Student: How does a nanobody grip the flat side of a beta sheet, where greasy side chains lie among charged and polar ones? That is the problem posed by this fimbrial outer membrane usher protein from Escherichia, or the part of it given here.

Target: MLKKNISSVVPTQGALVRANFDTRIGVRALITVTQGGKPVPFGSLVRENSTGITSMVGDDGQVYLSGAPLSGELLVQWGDGANSRCIAHYVLPKQSLQQAVTVISAVCTHPGS

Starting nanobody: QVQLQESGGGLVQAGGSLRLSCAASGNISSINAMGWYRQAPGKEREFVAGINDVGRALYADSVKGRFTISRDNAKNTVYLQMNSLKPEDTAVYYCAVQLIDERDRGWFTRYWGQGTQVTVSS

A model of the two together, with the target as the first chain:
């Protein structure tokens, strides 16, 4: 009839985080991010817009995300000005939910004016 | 607004160690990321190491295995432990902190320190 999702939880005052809410949703993804055919700069700051998950750009434009949604928007920034920012949209295959890490590419474009 | 004070630089022999510190003060509510950059004479400023608010660190290839970044959120302080130093590590080291500015549509605002000199003699 009705399925119950009962799990072991840490006993806390009214806020059994694991039993009541699991707000962490996501997969592990390695996303190669490019702008104009070139990798975004090493050390750039990254924020996934919907979750607030942060990361940093490694070698060859690579961004590792853990706990990411299946699709999202990456705000990539290496400076303060508009020419030092870009936004990359990404979509992960549904199979990513069953994989240790999913590897994809995304194109990063200026946020506009 | 936000002031950054680096310390711990100096002169050291190749193979030696230094520990850099950078304390953030002023009108800070939450620091999302902290990091270290360096600039050698005649070169562009380059990323060395960064650490986010949950402790995930990133290192430039040239320093991996030799440098360790850490942060103390209670003190708003970031550290860089530099081991096995090489003459190529000679530079002015700048600390940076990043805060999300809600008025800037969720982009980071970055604040820089004044820099501390690290000189590695051969």
């Amino acid at each position: 009839m009705l399925k119950k999702n009962i799990s072991s939880v840490v006993p806390t005052q009214g806020a059994l985080v694991r039993a009541n809410f699991d707000t962490r949703i996501g997969v592990r993804a390695l996303i190669t991010v490019t702008q104009g055919g070139k990798p975004v700069p090493f050390g750039s700051l990254v924020r996934e817009n919907s979750t607030g998950i942060t990361s940093m750009v490694g070698d060859d434009g690579q961004v590792y995300l853990s706990g990411a949604p299946l699709s999202g928007e990456l705000l990539v920034q290496w400076g303060d000005g508009a020419n030092s920012r870009c936004i990359a949209h990404y979509v992960l295959p549904k199979q990513s939910l069953q994989q240790a890490v999913t590897v994809i590419s995304a194109v990063c474009t200026h946020p506009g004016s | 607004q936000v002031q950054l004070q680096e310390s711990g630089g100096g002169l050291v022999q190749a193979g030696g160690s230094l520990r850099l510190s950078c304390a953030a003060s002023g009108n800070i509510s939450s620091i999302n990321a902290m990091g270290w950059y360096r600039q050698a004479p005649g070169k562009e400023r380059e990323f060395v190491a960064g650490i986010n608010d949950v402790g995930r660190a990133l290192y430039a290839d040239s320093v991996k295995g030799r440098f360790t970044i850490s942060r103390d959120n209670a003190k708003n302080t970031v550290y860089l432990q530099m081991n096995s130093l090489k003459p190529e590590d000679t530079a002015v080291y700048y600390c940076a902190v990043q805060l999300i500015d809600e008025r800037d549509r969720g982009w980071f605002t970055r604040y820089w320190g004044q820099g501390t000199q690290v000189t590695v003699s051969s």

Tutor: It has to cover nonpolar surface while accommodating the charges nearby. The site is mostly strands, where the target's Leu45, Met56 and Leu75 share space with its Arg47, Asp59 and Arg85. All structures and binding effects here are computed, and none has been tested by experiment. Numbering runs sequentially along each chain, without an antibody scheme, and mutations are always in the binder.

Student: What happens with R56N/W107I, in CDR2 and CDR3?

Tutor: This candidate is predicted to bind far worse. At the start, the binder's Arg56 rests against the target's Tyr64, and its Trp107 spreads over the target's Leu75 to Gln77, Arg85 to Ile87 and Pro111. The candidate has no reliable docked position, so its contacts cannot be read. Losing the broad indole ring is a plausible cause, but neither mutation is isolated.

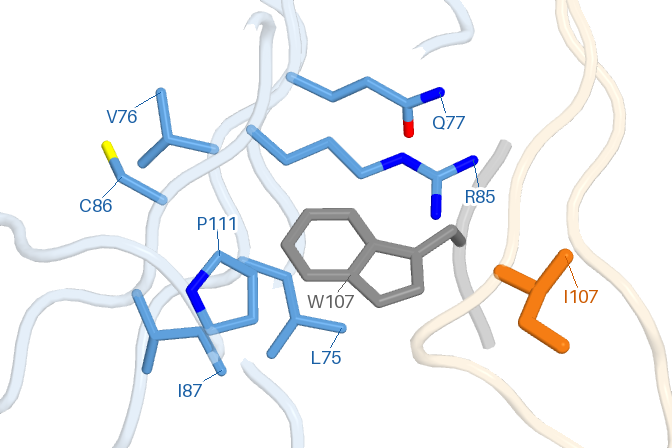
W107I, overlaid on the earlier pose near the target's Leu75, Gln77, Arg85 and Pro111, with the old side chain gray, the new one orange and target residues blue. Only one of the repeated predictions is pictured each time, with dashes for its possible hydrogen bonds; a bond that most other predictions lack is treated as absent in the text.

Student: And R56Y/Q98Y, in the same two loops?

Tutor: The modelled interface improves, making this the running best. The binder's Tyr56 only grazes the target's Met56, Tyr64 and Ser66, while its Tyr98 meets the target's Leu45, as the glutamine did. Aromatic rings may suit these partly nonpolar surroundings, but the contacts reveal little, and the credit belongs to the pair.

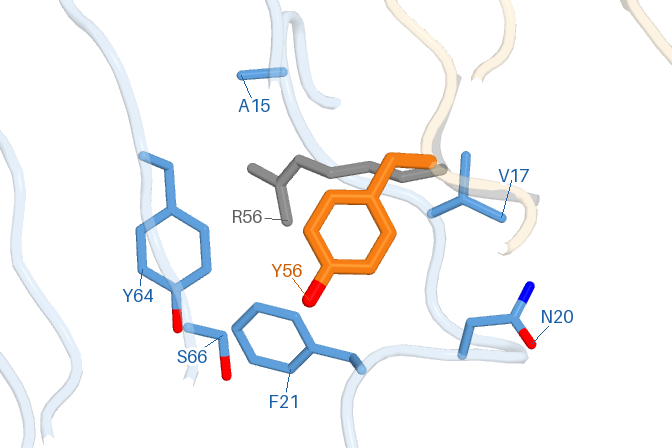
R56Y near the target's Tyr64 and Ser66, with the old binder overlaid on the new pose.

Student: What about I100D/G106F, both in CDR3?

Tutor: Predicted binding is about the same, so neither is kept. The binder's Asp100 forms a salt bridge with the target's Arg47, where isoleucine simply packed. Its Phe106 reaches the target's Asn49, Leu75 and Ile87, whereas glycine made little contact. However, the binder's Asp104 loses its salt bridge to the target's Arg85, so gains and losses may cancel.

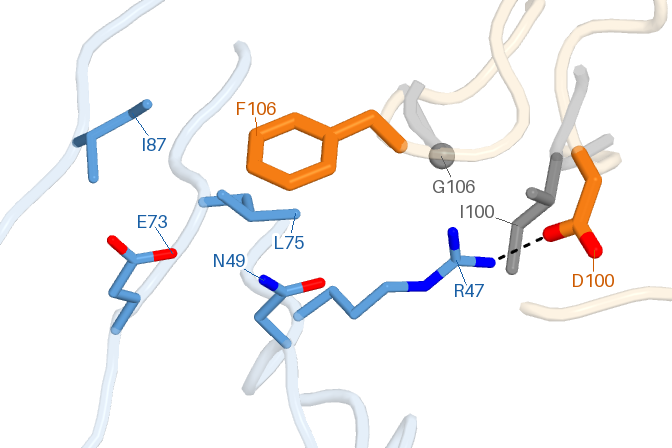
I100D/G106F with the target's Arg47, Asn49, Leu75 and Ile87.

Student: How does L58Y, in CDR2, fare?

Tutor: It is expected to be a weaker binder. Leucine fits against the target's Phe42, Met56 and Gly58. Tyrosine instead lies on the target's Ser55 and Met56, hydrogen bonding to the serine. The pose moves, and the binder's Asn52 loses its hydrogen bond to the target's Thr54. The ring is probably too bulky for leucine's place.

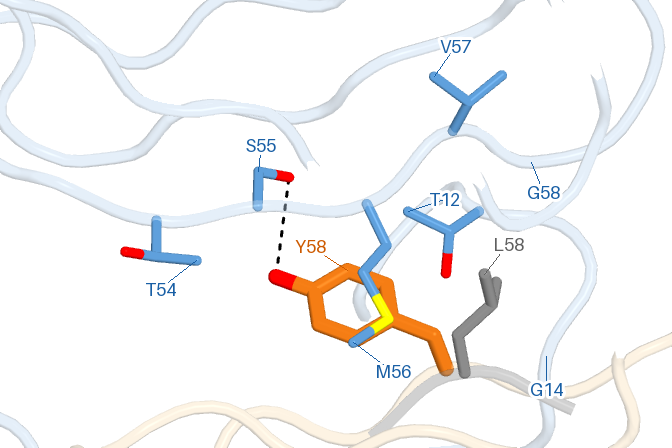
L58Y with the target's Ser55, Met56 and Gly58.

Student: What does W107L do by itself in CDR3?

Tutor: The modelled interface deteriorates. Of the broad target patch beneath tryptophan, leucine retains only Gln77 and Arg85. The binder shifts, and its Asn52 again lets go of the target's Thr54. This suggests that being hydrophobic is insufficient here, and that the ring's breadth matters.

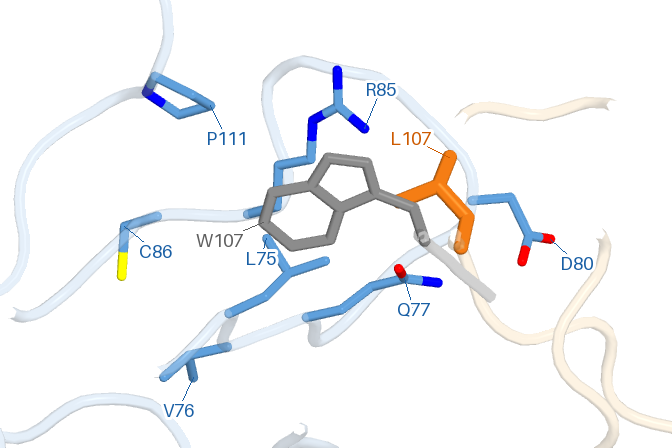
W107L with the target's Leu75, Gln77, Arg85 and Pro111.

Student: And I100Y, earlier in that loop?

Tutor: There is no real change in predicted binding, and isoleucine stays. Both side chains lean on the target's Arg47. An aromatic ring can pair well with arginine, but here it brings no evident advantage.

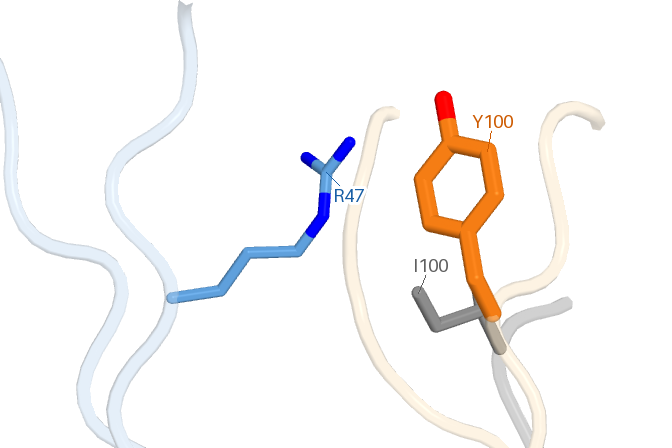
I100Y beside the target's Arg47.

Student: What comes of Y98R, near the base of CDR3?

Tutor: This one is predicted to bind worse. Arginine still touches the target's Leu45, so the contacts alone do not explain it. One possibility is the cost of drawing a charged group out of water beside a nonpolar side chain.

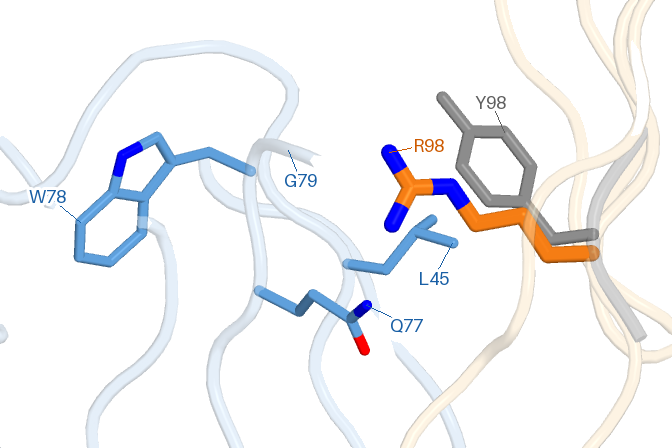
Y98R with the target's Leu45, Gln77 and Trp78.

Student: Suppose L58Y is combined with a CDR3 mutation, as L58Y/F108Y?

Tutor: A weaker binder is expected. The binder's Tyr58 again trades the target's Phe42 and Gly58 for Ser55. Its Tyr108 keeps phenylalanine's contacts with the target's Leu45 and Arg47 and the backbone hydrogen bond to Gln77, but no longer packs against that glutamine. Since L58Y is unfavorable alone, the added hydroxyl at 108 cannot be judged.

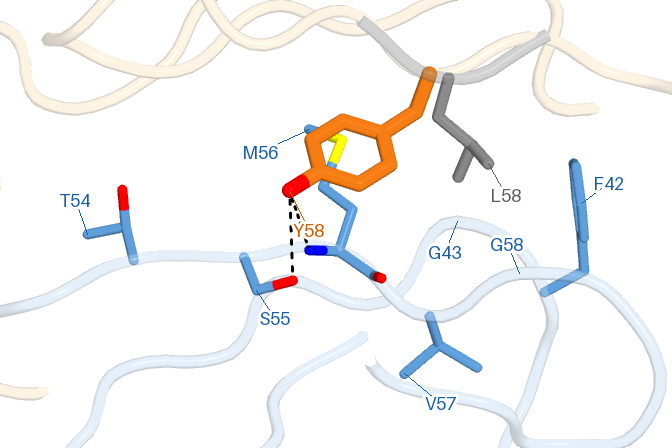
L58Y with the target's Phe42, Ser55, Met56 and Gly58.

Student: What about V54D, in CDR2?

Tutor: It is predicted to bind better and becomes the running best, joining Tyr56 and Tyr98. Valine just brushes the target's Asn20, and aspartate has no lasting partner, so direct contacts do not account for the gain. A polar residue may simply suit this apparently exposed spot.

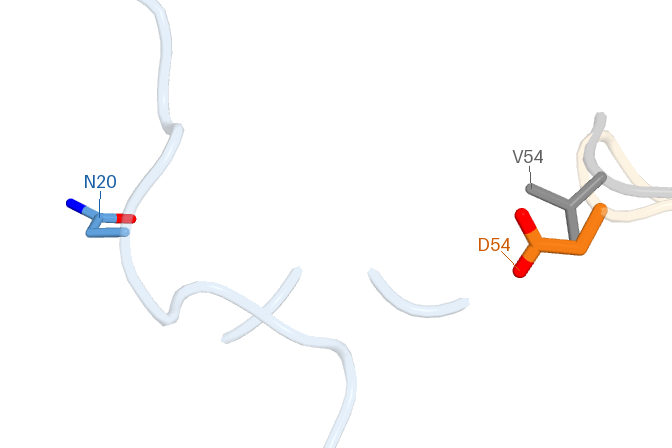
V54D near the target's Asn20.

Student: How does the larger ring of I100W do?

Tutor: The modelled interface is about as good as before, so the mutation is dropped. Tryptophan lies against the target's Arg47, just as isoleucine does, while the binder's Asn52 and Asp53 lose hydrogen bonds to the target's Thr54. Extra bulk finds no new partner.

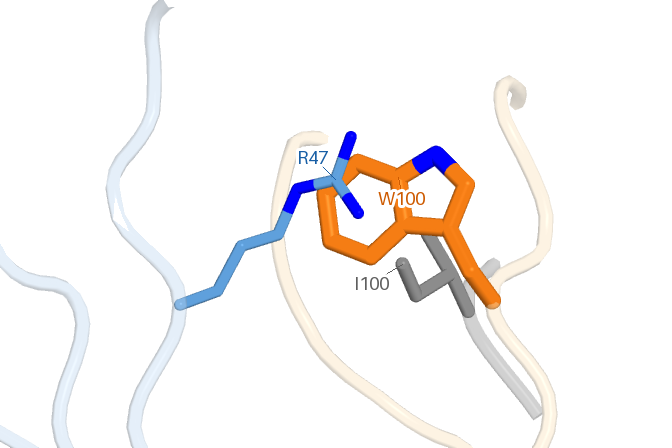
I100W beside the target's Arg47.

Student: And L58M, back in CDR2?

Tutor: The prediction is for weaker binding. Methionine keeps leucine's contacts with the target's Phe42, Met56 and Gly58 and adds Val57, so lost contact is not the explanation. Perhaps a long, flexible chain costs more to hold still than a compact, branched one.

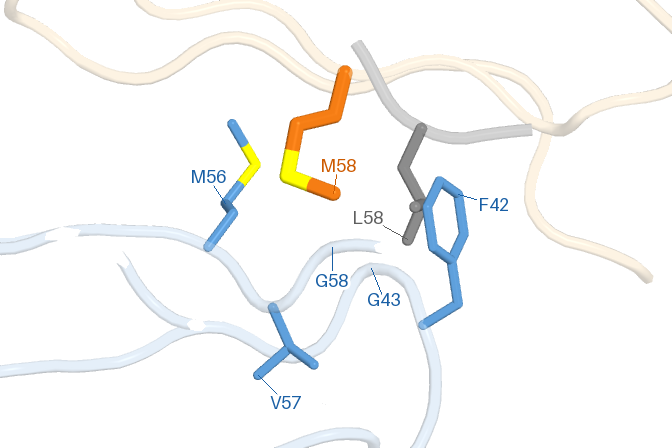
L58M with the target's Phe42, Met56, Val57 and Gly58.

Student: What is the effect of F108R, in CDR3?

Tutor: The modelled interface deteriorates. Arginine preserves the backbone hydrogen bond to the target's Gln77 and still covers its Leu45, but brings positive charge close to its Arg47. The binder's Lys64 and Arg110 also lose salt bridges to the target's Asp59 and Asp80, respectively, although its Asp54 gains one with the target's Arg24. Repulsion where a neutral ring once sat is a likely contributor.

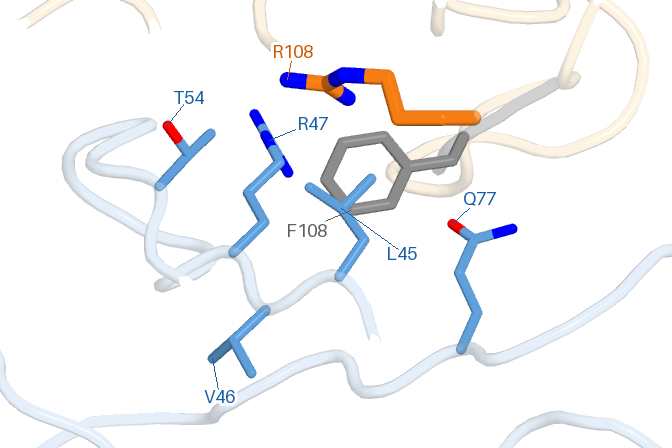
F108R with the target's Leu45, Arg47 and Gln77.

Student: What if the side chain shrinks, with L58V?

Tutor: Predicted binding holds roughly level, and leucine remains. Valine keeps the target's Phe42 and Met56 but gives up Gly58. The binder's Ala60 now reaches the target's Phe42, while its Tyr56 leaves the target's Met56. Compared with tyrosine and methionine, compact branched chains seem to fit best.

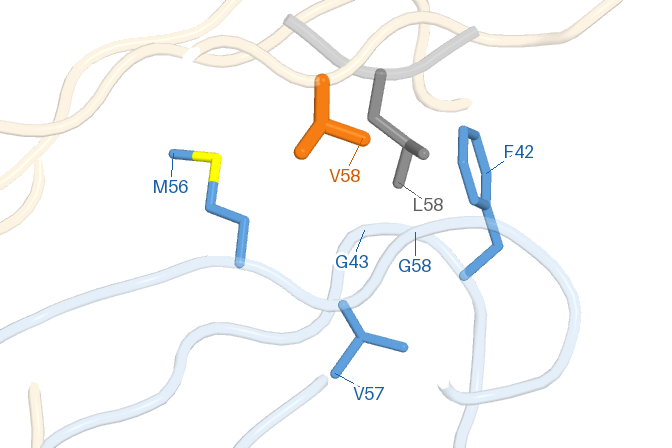
L58V with the target's Phe42, Met56 and Gly58.

Student: How about I51Y/W107E, in CDR2 and CDR3?

Tutor: That is expected to be a much weaker binder. The binder's residue 51 hardly reaches the target's Met56 in either form. Its Glu107 makes a salt bridge with the target's Arg85 and touches Leu75, but abandons the rest of tryptophan's patch, and the pose shifts. Given W107L, losing the ring probably matters, though Tyr51 may also contribute.

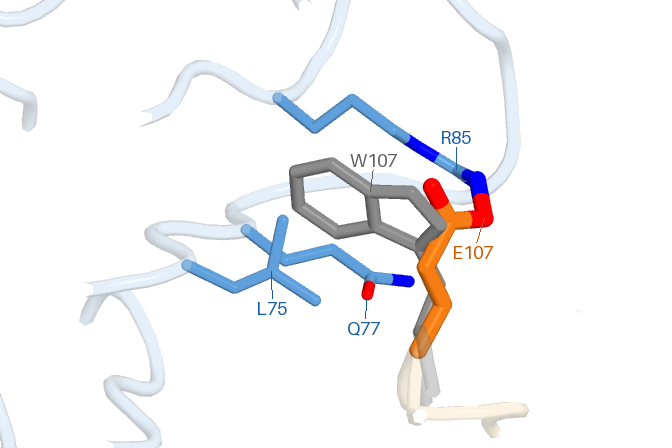
W107E near the target's Leu75, Gln77 and Arg85, with the old binder overlaid on the new pose.

Student: And Y98V, in CDR3?

Tutor: It makes little difference to the modelled interface and is not adopted. Valine still meets the target's Leu45. The binder's Phe108 picks up the target's Val46 and Thr54, while some contacts elsewhere lapse. Position 98 apparently needs no ring, since a small uncharged side chain serves where arginine does not.

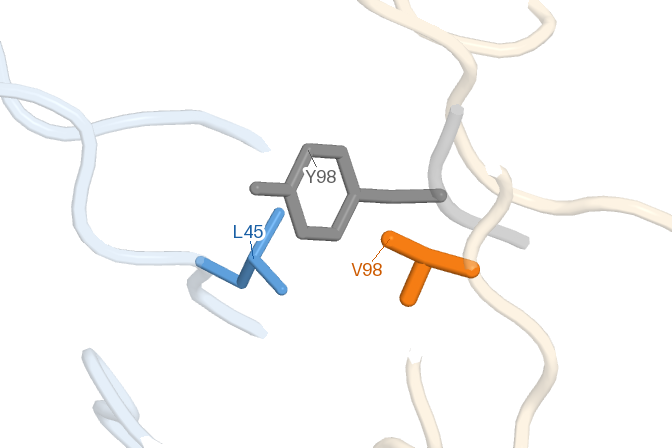
Y98V beside the target's Leu45.

Student: What does A33I do, in CDR1?

Tutor: It is predicted to bind far better and takes over as the running best. Alanine touches only the target's Leu45, whereas isoleucine extends to its Thr54 and Met56 as well. The binder's Phe108 also settles against that threonine. Filling spare room with nonpolar surface seems to outweigh losing the hydrogen bond from the binder's Asp53 to the target's Thr54 and the salt bridge from the binder's Lys64 to the target's Asp59.

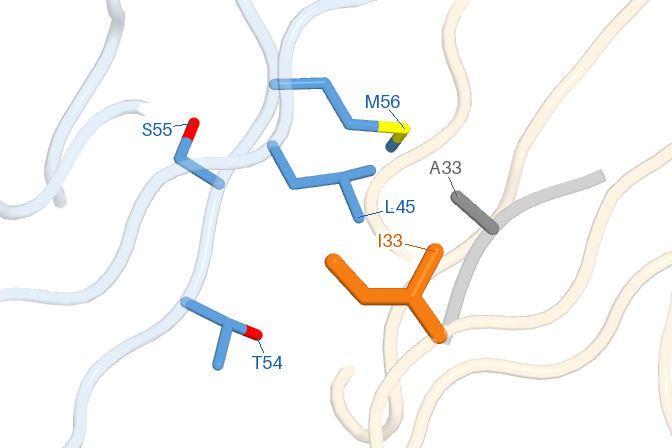
A33I with the target's Leu45, Thr54 and Met56.

Student: What happens with Y56D/G106F, in CDR2 and CDR3?

Tutor: The candidate is predicted to bind worse. In the running best, Tyr56 lies against the target's Met56 and Tyr64, but aspartate only skims the methionine. The binder's Phe106, like glycine, scarcely meets the target's Arg47 and Leu75. Losing the tyrosine's packing is the likelier cause, although the pair leaves that uncertain.

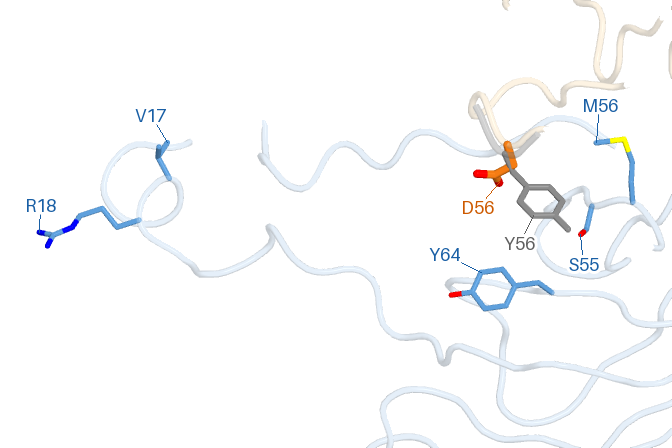
Y56D with the target's Met56 and Tyr64.

Student: And D54N, in CDR2?

Tutor: Expected binding is essentially unchanged, so aspartate stays. It has no consistent partner, and asparagine only brushes the target's Arg24. The earlier gain over valine therefore seems to reflect polarity more than negative charge.

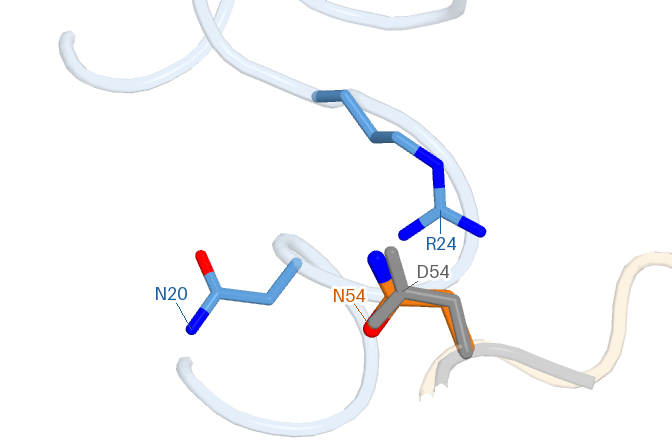
D54N near the target's Asn20 and Arg24.

Student: Which design comes out best overall?

Tutor: The one carrying A33I/V54D/R56Y/Q98Y. It is predicted to bind far better than the start, with a confidently modelled interface.

Final nanobody: QVQLQESGGGLVQAGGSLRLSCAASGNISSINIMGWYRQAPGKEREFVAGINDDGYALYADSVKGRFTISRDNAKNTVYLQMNSLKPEDTAVYYCAVYLIDERDRGWFTRYWGQGTQVTVSS

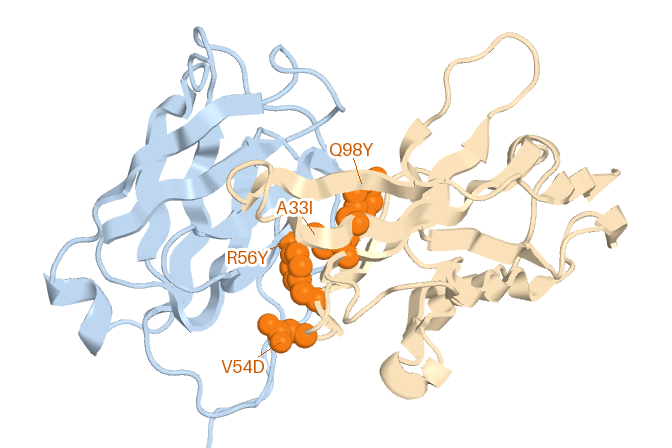
The whole final complex, with the target pale blue, the binder pale orange and side chains that differ from the start as orange spheres.

Student: So what does this target want from a binder?

Tutor: The predictions favor close, mostly nonpolar packing across its strands. The binder's Ile33 fills the space by the target's Leu45, Thr54 and Met56, joined at Leu45 by the binder's Phe108 and an uncharged tyrosine or valine at 98. The broad ring of the binder's Trp107 covers the target patch around Leu75, Arg85 and Pro111. Leucine or valine at binder position 58 suits the target's Phe42 and Met56, and the binder's Tyr56 appears useful against the target's Tyr64.

Polar contacts accompany this packing: the binder's Asn52 hydrogen bonds to the target's Thr54, and its Asp104 and Arg110 pair with the target's Arg85 and Asp80, although none is mutated directly. Binder position 54 seems to prefer a polar residue, while 100 tolerates varied side chains.

The predictions argue against replacing the binder's Trp107 with smaller residues, putting arginine at 98 or 108, or putting tyrosine or methionine at 58. They also give little reason to trade well-fitted packing for a new hydrogen bond or salt bridge.